Client: The target is a bifunctional metallophosphatase/5'-nucleotidase, or possibly one domain of it. Its site poses a chemical problem: greasy side chains lie among backbone groups and charges that need polar partners once water is displaced. How does a minibinder cover such a surface?

The target sequence is: MIWHGATPRFPMLGGYARIAGYFKKVRAERPDAVVALDNGDTFHGTYAAVSSRGEALVPLTNALGLDAMTAHWEFAWGPAHFRALAKRLDYPVLAVNCFDLKTGRRPFRPSRIIERGGVRIGVVGIAATILDKTMPPHFSEGLRFTNGDKELPREIRRLRQKERVDLIVVLSHLGLPQDIKLAGLVDGLDVIL

The starting binder is: MSSSKRIVPVIHKRNKDVELESSEFVPELSVLVLDLLIVKKGKIITILYLAKGAESAEIYYID

Co-folded model of the target and the binder:
Amino acid sequence: MIWHGATPRFPMLGGYARIAGYFKKVRAERPDAVVALDNGDTFHGTYAAVSSRGEALVPLTNALGLDAMTAHWEFAWGPAHFRALAKRLDYPVLAVNCFDLKTGRRPFRPSRIIERGGVRIGVVGIAATILDKTMPPHFSEGLRFTNGDKELPREIRRLRQKERVDLIVVLSHLGLPQDIKLAGLVDGLDVIL
Amino acid sequence: MSSSKRIVPVIHKRNKDVELESSEFVPELSVLVLDLLIVKKGKIITILYLAKGAESAEIYYID
């Protein structure tokens, strides 16, 4: 999967090339001032992703220079498979609301602090909660997802008070009604995507 | 939200220290790169947000 003269003929790789070109252009125009984020659904829903169970996309997404993502359909082959894929990424999967049922600990970190352009940016991820209601049970095997009502305010307070971040961006897969509710729970967030 | 197109909601909780401007790039059907320019205390940050399943975004401002 070499970018210029050897790009495979899968259609989604062509779209990948255009994304990478745009990222390169913006980064050249705005040096040291770009944070690149992914809403998820990267490893499911395309022919190459489905045929390789997400493996084919790892080197492509790593080449984009992403700083963080959150998750939605990435659990299609089960949490164990997705956690193995996540270990190969150059950036973290964020999920403030995801917990291991057995240990009670988070398998994915809640947030990442990124310093760019003289700004300390706290990025917090909220994974989609509908995995256990609309998806087959193996999507959430061994995991519990909350709606984030307690976890998000607590993490934002930590980022503001302890880590002294300047800007807070929340990556959400919850949809507009829930995003509005979460924005009302805390005073410290700036943007929900 | 339009039933014929998927729109990414962007919520900006208003803060006098933060200003937001957006533009969009659609490299292929149902793939959106949202280019958010954020000004914080005179410093400028760009967020490039890759959103699958969408072709546009809407910004909702709340207090």

Consultant: We can compare variants, each made from the best design so far and judged against it. All structures and outcomes here are computed predictions, with no experiment to confirm them.

Client: Take D to E at position 35. The binder's D35, in strand 3, hydrogen bonds to target Y22.

Consultant: Predicted affinity is about the same, so D35 stays. The longer glutamate keeps that bond and reaches target R30 for a salt bridge, whose benefit may be offset by the cost of ordering a more flexible side chain.

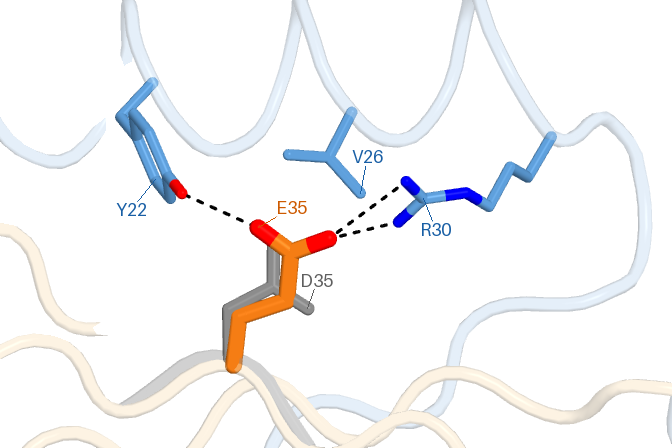
D to E at position 35, with the old side chain in gray, the new in orange, and target Y22, V26 and R30 in blue. Throughout, dashed lines are the polar contacts of just the one model drawn; only those that persist from model to model count as bonds in the text.

Client: What about H to M at position 12, K to R at 43 and L to H at 48? Binder H12 grazes target D190, and K43 meets target G118 and V119. L48, in strand 4, nestles among target F23, V26, V34 and A36.

Consultant: Predicted affinity falls sharply, and the pose shifts. Binder M12 touches target V191 and R43 stays against target V119. H48 bonds to target Y22 but leaves V34 and A36. A polar ring in that greasy hollow is the likely problem, though the variant doesn't isolate it.

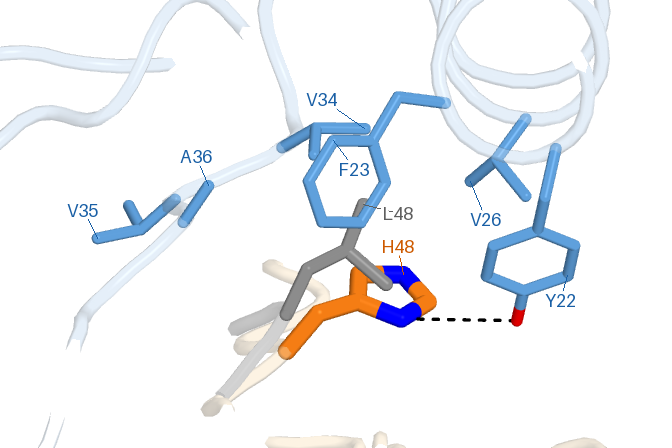
L to H at position 48, among target Y22, F23, V26, V34 and A36.

Client: And V to W at position 10 with E to W at 28? Binder V10, in strand 1, touches target L193, while loop residue E28 forms a salt bridge with target R18.

Consultant: That is a poorer predicted binder. W10 only skims target I192 and L193, and W28 exchanges the salt bridge for contact with target P11. Poor fit or the lost charge pairing could be responsible.

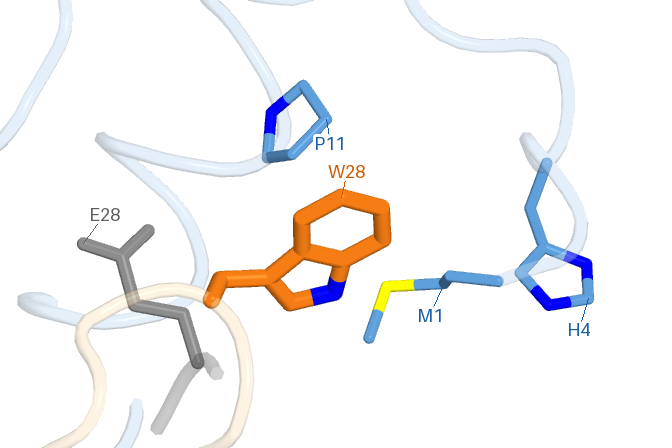
E to W at position 28, with target M1, H4 and P11.

Client: How about P to L at position 9 and A to L at 51? Binder P9, in strand 1, rests on target L176, and loop residue A51 brushes target N39.

Consultant: The pair is computed to be strongly unfavorable. The binder can't be placed reliably, so there are no new contacts to explain why.

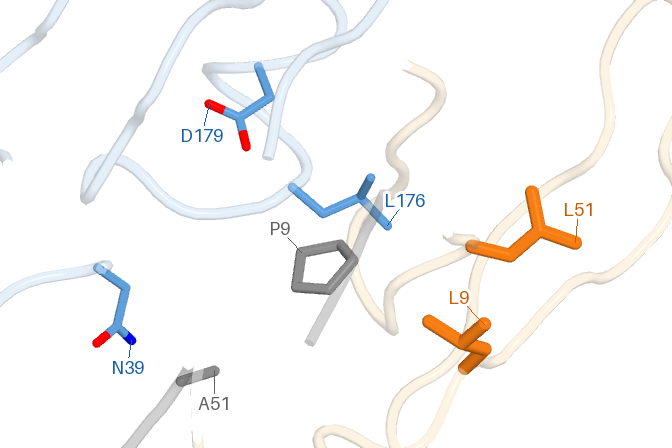
P to L at position 9 and A to L at 51, with target N39, L176 and D179.

Client: What does P to N at position 9 do alone, beside that same target L176?

Consultant: Predicted affinity rises, making this the best design so far. N9 still touches target L176. Elsewhere, binder S22 gains a hydrogen bond to target Y22, while some nonpolar contacts come and others go. Asparagine may let the strand settle differently than rigid proline does, but the local contacts don't explain the gain.

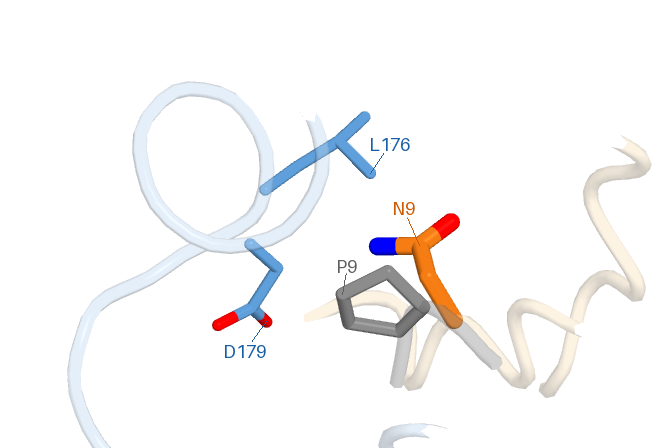
P to N at position 9, beside target L176 and D179.

Client: Consider N to W at position 9, P to Q at 27 and T to F at 46. Binder N9 touches target L176, P27 grazes target R18, and T46, in strand 4, hydrogen bonds to target R30.

Consultant: Together they are predicted to be harmful. W9 still meets target L176, and Q27 finds no lasting partner. F46 keeps its backbone bonds to target A33 and V35 but loses the hydrogen bond to R30, so the missing hydroxyl may contribute.

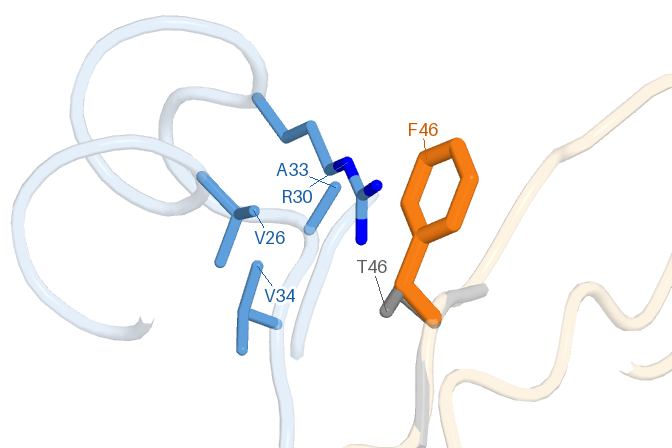
T to F at position 46, near target V26, R30, A33 and V34.

Client: What of L to M at position 36 and L to Q at 37? These strand 3 leucines hardly reach target L193 and R30, respectively.

Consultant: They are predicted to be harmless, but bring no gain and aren't kept. M36 settles against target L193, while Q37 remains marginal. That extra contact apparently adds little overall.

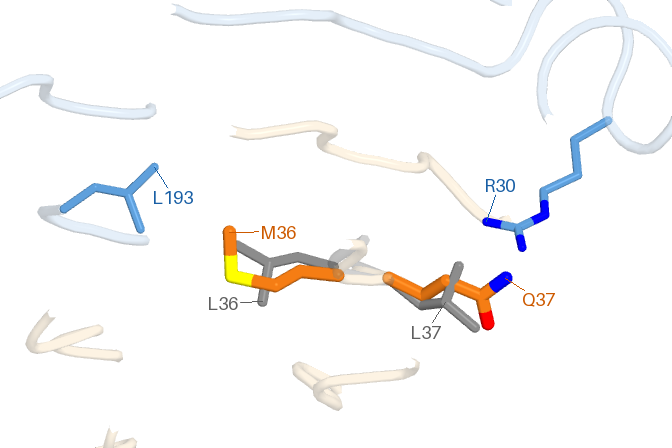
L to M at position 36 and L to Q at 37, with target R30 and L193.

Client: And K to Y at position 13? This strand 1 lysine hydrogen bonds to the target backbone at A183 and V186.

Consultant: Predicted affinity holds level, and K13 stays. Tyrosine loses those bonds but lies against target L189, which may compensate. The backbone pairing with target D190 survives.

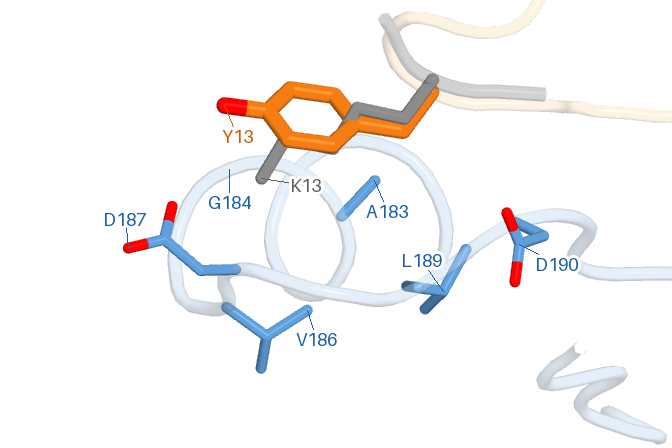
K to Y at position 13, near target A183, V186, L189 and D190.

Client: Now take H to F at position 12, L to F at 36 and K to H at 52. Binder H12 grazes target D190 and V191, and L36 grazes target L193. Loop residue K52 forms a salt bridge with target D38 and hydrogen bonds nearby.

Consultant: This is a better predicted binder, and all three substitutions carry forward. F12 contacts target V191 and F36 contacts target L193. H52 hydrogen bonds to target D38 and lies against D41 and T42. Fuller nonpolar coverage and a snug polar fit are both plausible, but the credit can't be divided.

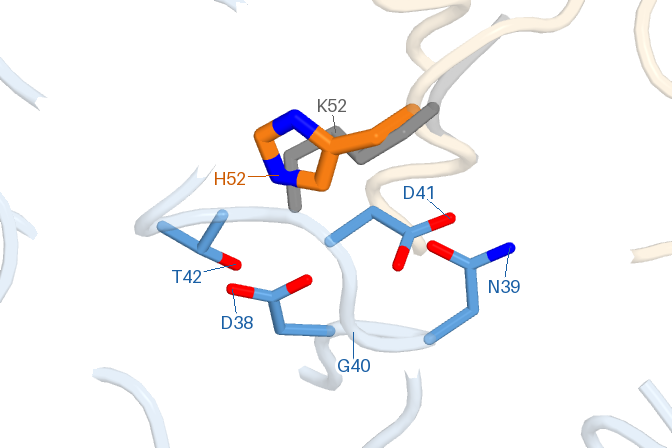
K to H at position 52, beside target D38, N39, D41 and T42.

Client: What follows from I to K at position 38, K to Q at 43 and L to A at 50? Binder I38 touches target L167, and K43 meets target G117 and V119. L50, in strand 4, contacts target I19, F23, D38 and L66.

Consultant: Predicted affinity falls steeply. The binder shifts, with K38 and Q43 making no stable contact. A50 retains only target I19, losing even its backbone bonds to L37 and N39. Removing hydrophobic support probably loosens the strand pairing.

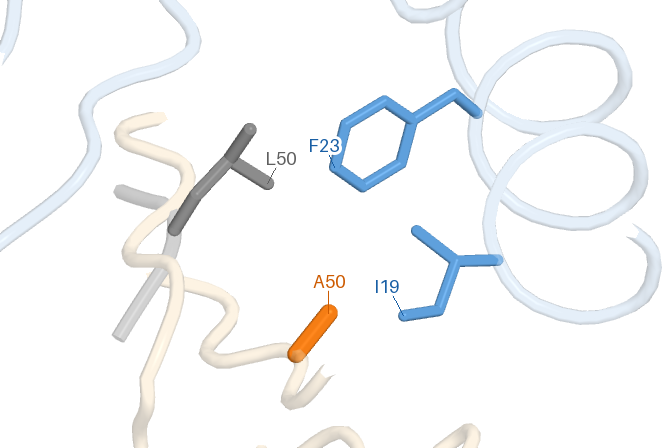
L to A at position 50, with target I19 and F23.

Client: And I to V at position 59, in strand 5? The isoleucine has no persistent target contact.

Consultant: It is computed to be neutral and isn't kept. Valine doesn't engage the target either, which probably explains the indifference.

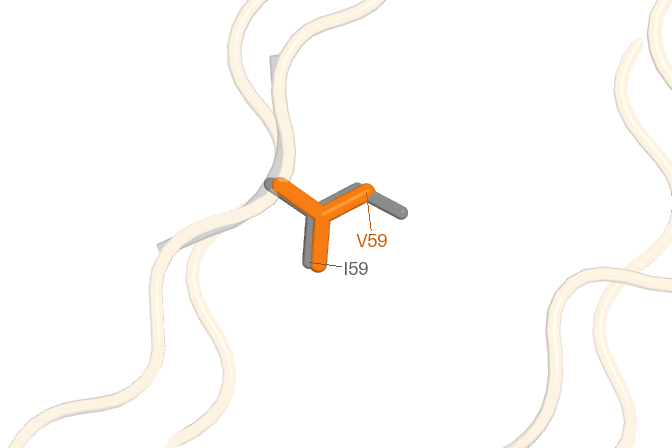
I to V at position 59, with no target residue close enough to draw.

Client: How about E to W at position 21, E to Q at 28 and H to N at 52? Binder E21 brushes target R30, E28 pairs with target R18, and H52 bonds to target D38 and N39.

Consultant: The result is a far poorer predicted binder. W21 has no stable partner, and Q28 touches target R18 without a salt bridge. N52 bonds to target T42 but no longer to D38 or N39. Either loss of polar pairing could matter.

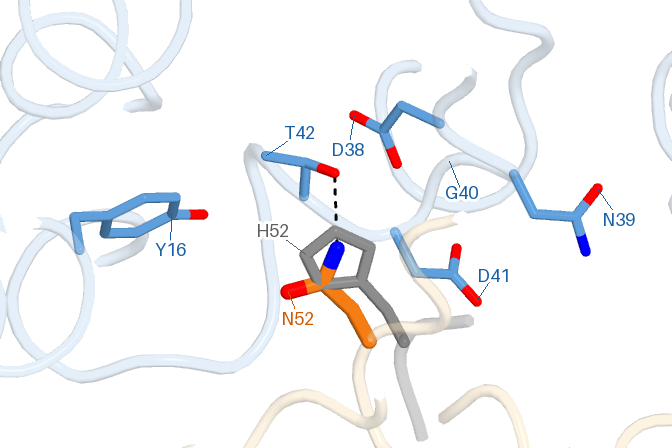
H to N at position 52, near target D38, N39, D41 and T42.

Client: What about I to V at position 11 with S to A at 23? Binder I11, in strand 1, touches target L176, D179 and I180. S23, in strand 2, has no regular target contact.

Consultant: The pair is predicted to be helpful and gives the best design so far. V11 loses those side-chain contacts but keeps its backbone bond to target I192, and A23 stays unengaged. Elsewhere, binder N15 gains a bond to target D190, and binder V18 meets target L167 and D190. The binder may seat more comfortably, though neither substitution is isolated.

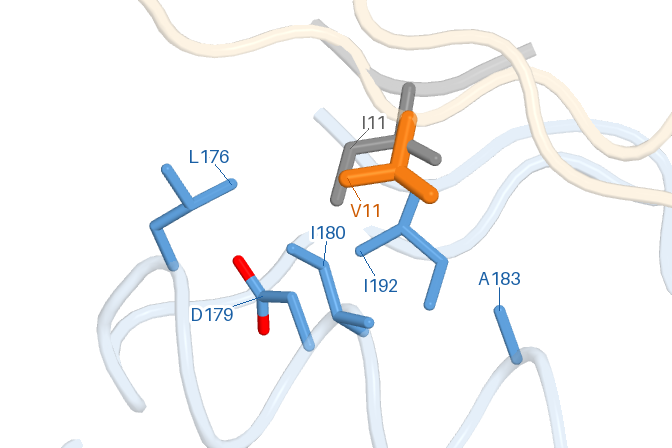
I to V at position 11, with target L176, D179, I180 and I192.

Client: Consider V to Y at position 10 and H to R at 52. Binder V10 rests on target L193, while H52 now bonds to target D38, N39 and T42.

Consultant: That is computed to be highly unfavorable. Y10 still touches target L193, but R52 loses the bonds to target D38 and T42. Geometry may matter more there than positive charge, although the bulkier residue at binder position 10 could share the blame.

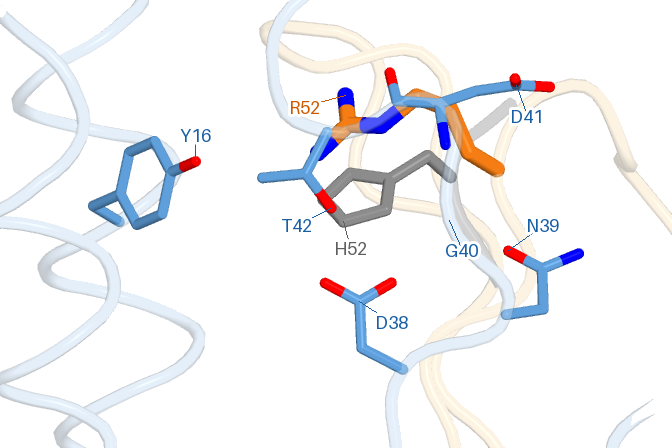
H to R at position 52, beside target D38, N39, D41 and T42.

Client: And K to H at position 13 with T to W at 46? Binder K13 bonds to the backbone of target A183 and V186, and binder T46 to target R30.

Consultant: Predicted affinity falls. H13 bonds to the backbone of target A183 and L189, while W46 covers target R30, A33 and V34 without the hydrogen bond to R30. Phenylalanine loses that bond too, so position 46 is suspect, though neither ring is tried alone.

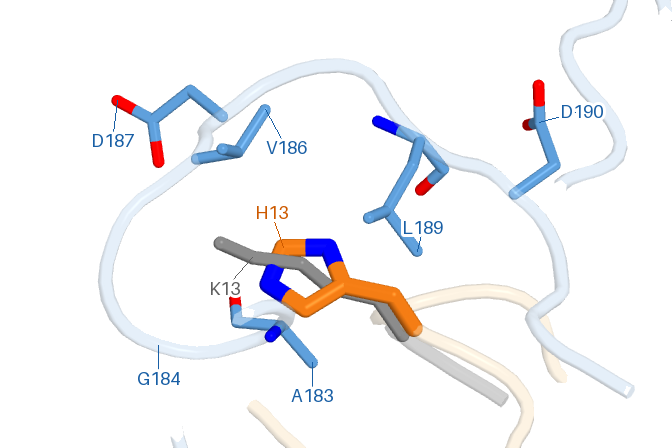
K to H at position 13, near target A183, V186, L189 and D190.

Client: What of M to K at position 1, D to P at 35 and A to L at 51? Binder M1 and A51 graze target W73 and N39, respectively, and D35 now forms a salt bridge with target R30.

Consultant: They are predicted to be very harmful. K1 has no stable contact, and P35 loses the salt bridge and may distort its strand. L51 presses against target N39, while the backbone of binder H52 loses its bond to that residue. Both variants containing L51 fare badly, suggesting crowding without proving it.

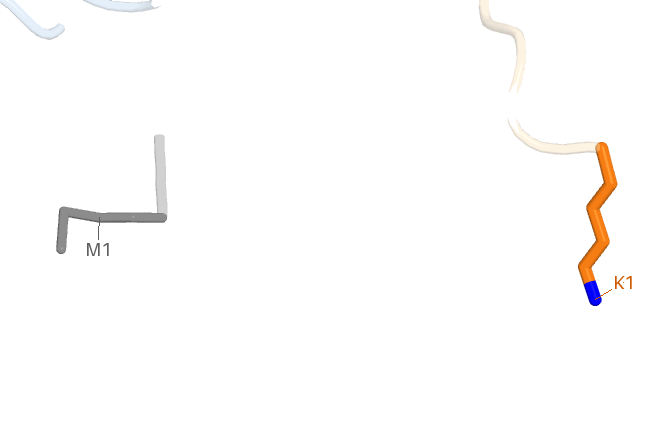
M to K at position 1, with no target residue near enough to show.

Client: How about F to H at position 12, K to N at 13 and L to V at 48? Binder F12 now only skims target D190 and V191, and K13 bonds to target A183 and V186. L48 occupies the hollow lined by target F23, V26, V34 and A36.

Consultant: Predicted affinity falls a long way. H12 stays marginal, and N13 retains only its backbone bond to target D190. V48 keeps leucine's neighbors but may fill the hollow less well. The contacts don't settle the cause.

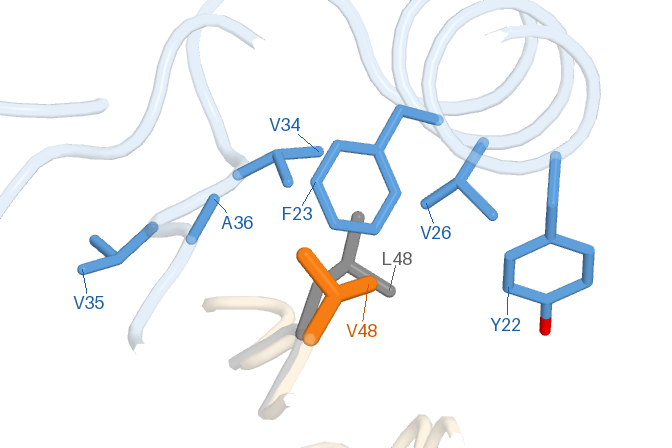
L to V at position 48, among target F23, V26, V34 and A36.

Client: Which design is best overall?

Consultant: The one combining P to N at position 9, I to V at 11, H to F at 12, S to A at 23, L to F at 36 and K to H at 52. It is a far better predicted binder than the start, with a confidently modelled interface.

Its sequence is: MSSSKRIVNVVFKRNKDVELESAEFVPELSVLVLDFLIVKKGKIITILYLAHGAESAEIYYID

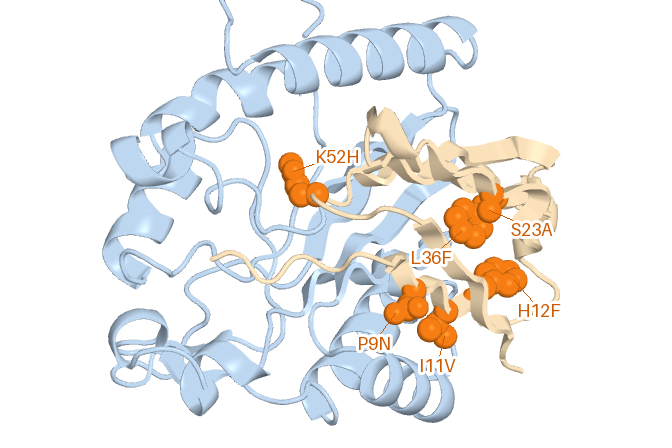
The final complex, with the target in pale blue, the binder in pale orange and the substituted side chains as orange spheres.

Client: So what does this target want from a binder?

Consultant: The predictions favor backbone pairing flanked by well-fitted hydrophobic side chains. Binder positions 46, 48 and 50 pair with the target between A33 and N39, while binder positions 11 and 13 pair with target I192 and D190. The binder's L48 and L50 cover target I19, F23 and V26, and its V10, F36 and I38 cover target L167, V191 and L193.

At the polar margins, the predictions favor binder H52 against target D38 and T42, binder T46 and an acidic position 35 near target R30, and asparagine over proline at binder position 9. Position 13 accepts lysine or tyrosine.

The cautions are less certain, because they come from combined substitutions. In the binder, the predictions favor avoiding large rings at 10 and 46, polar or smaller replacements for the hydrophobic residues at 38, 48 and 50, loss of the acid at 28, proline at 35, leucine at 51, and side chains at 52 that let go of target D38.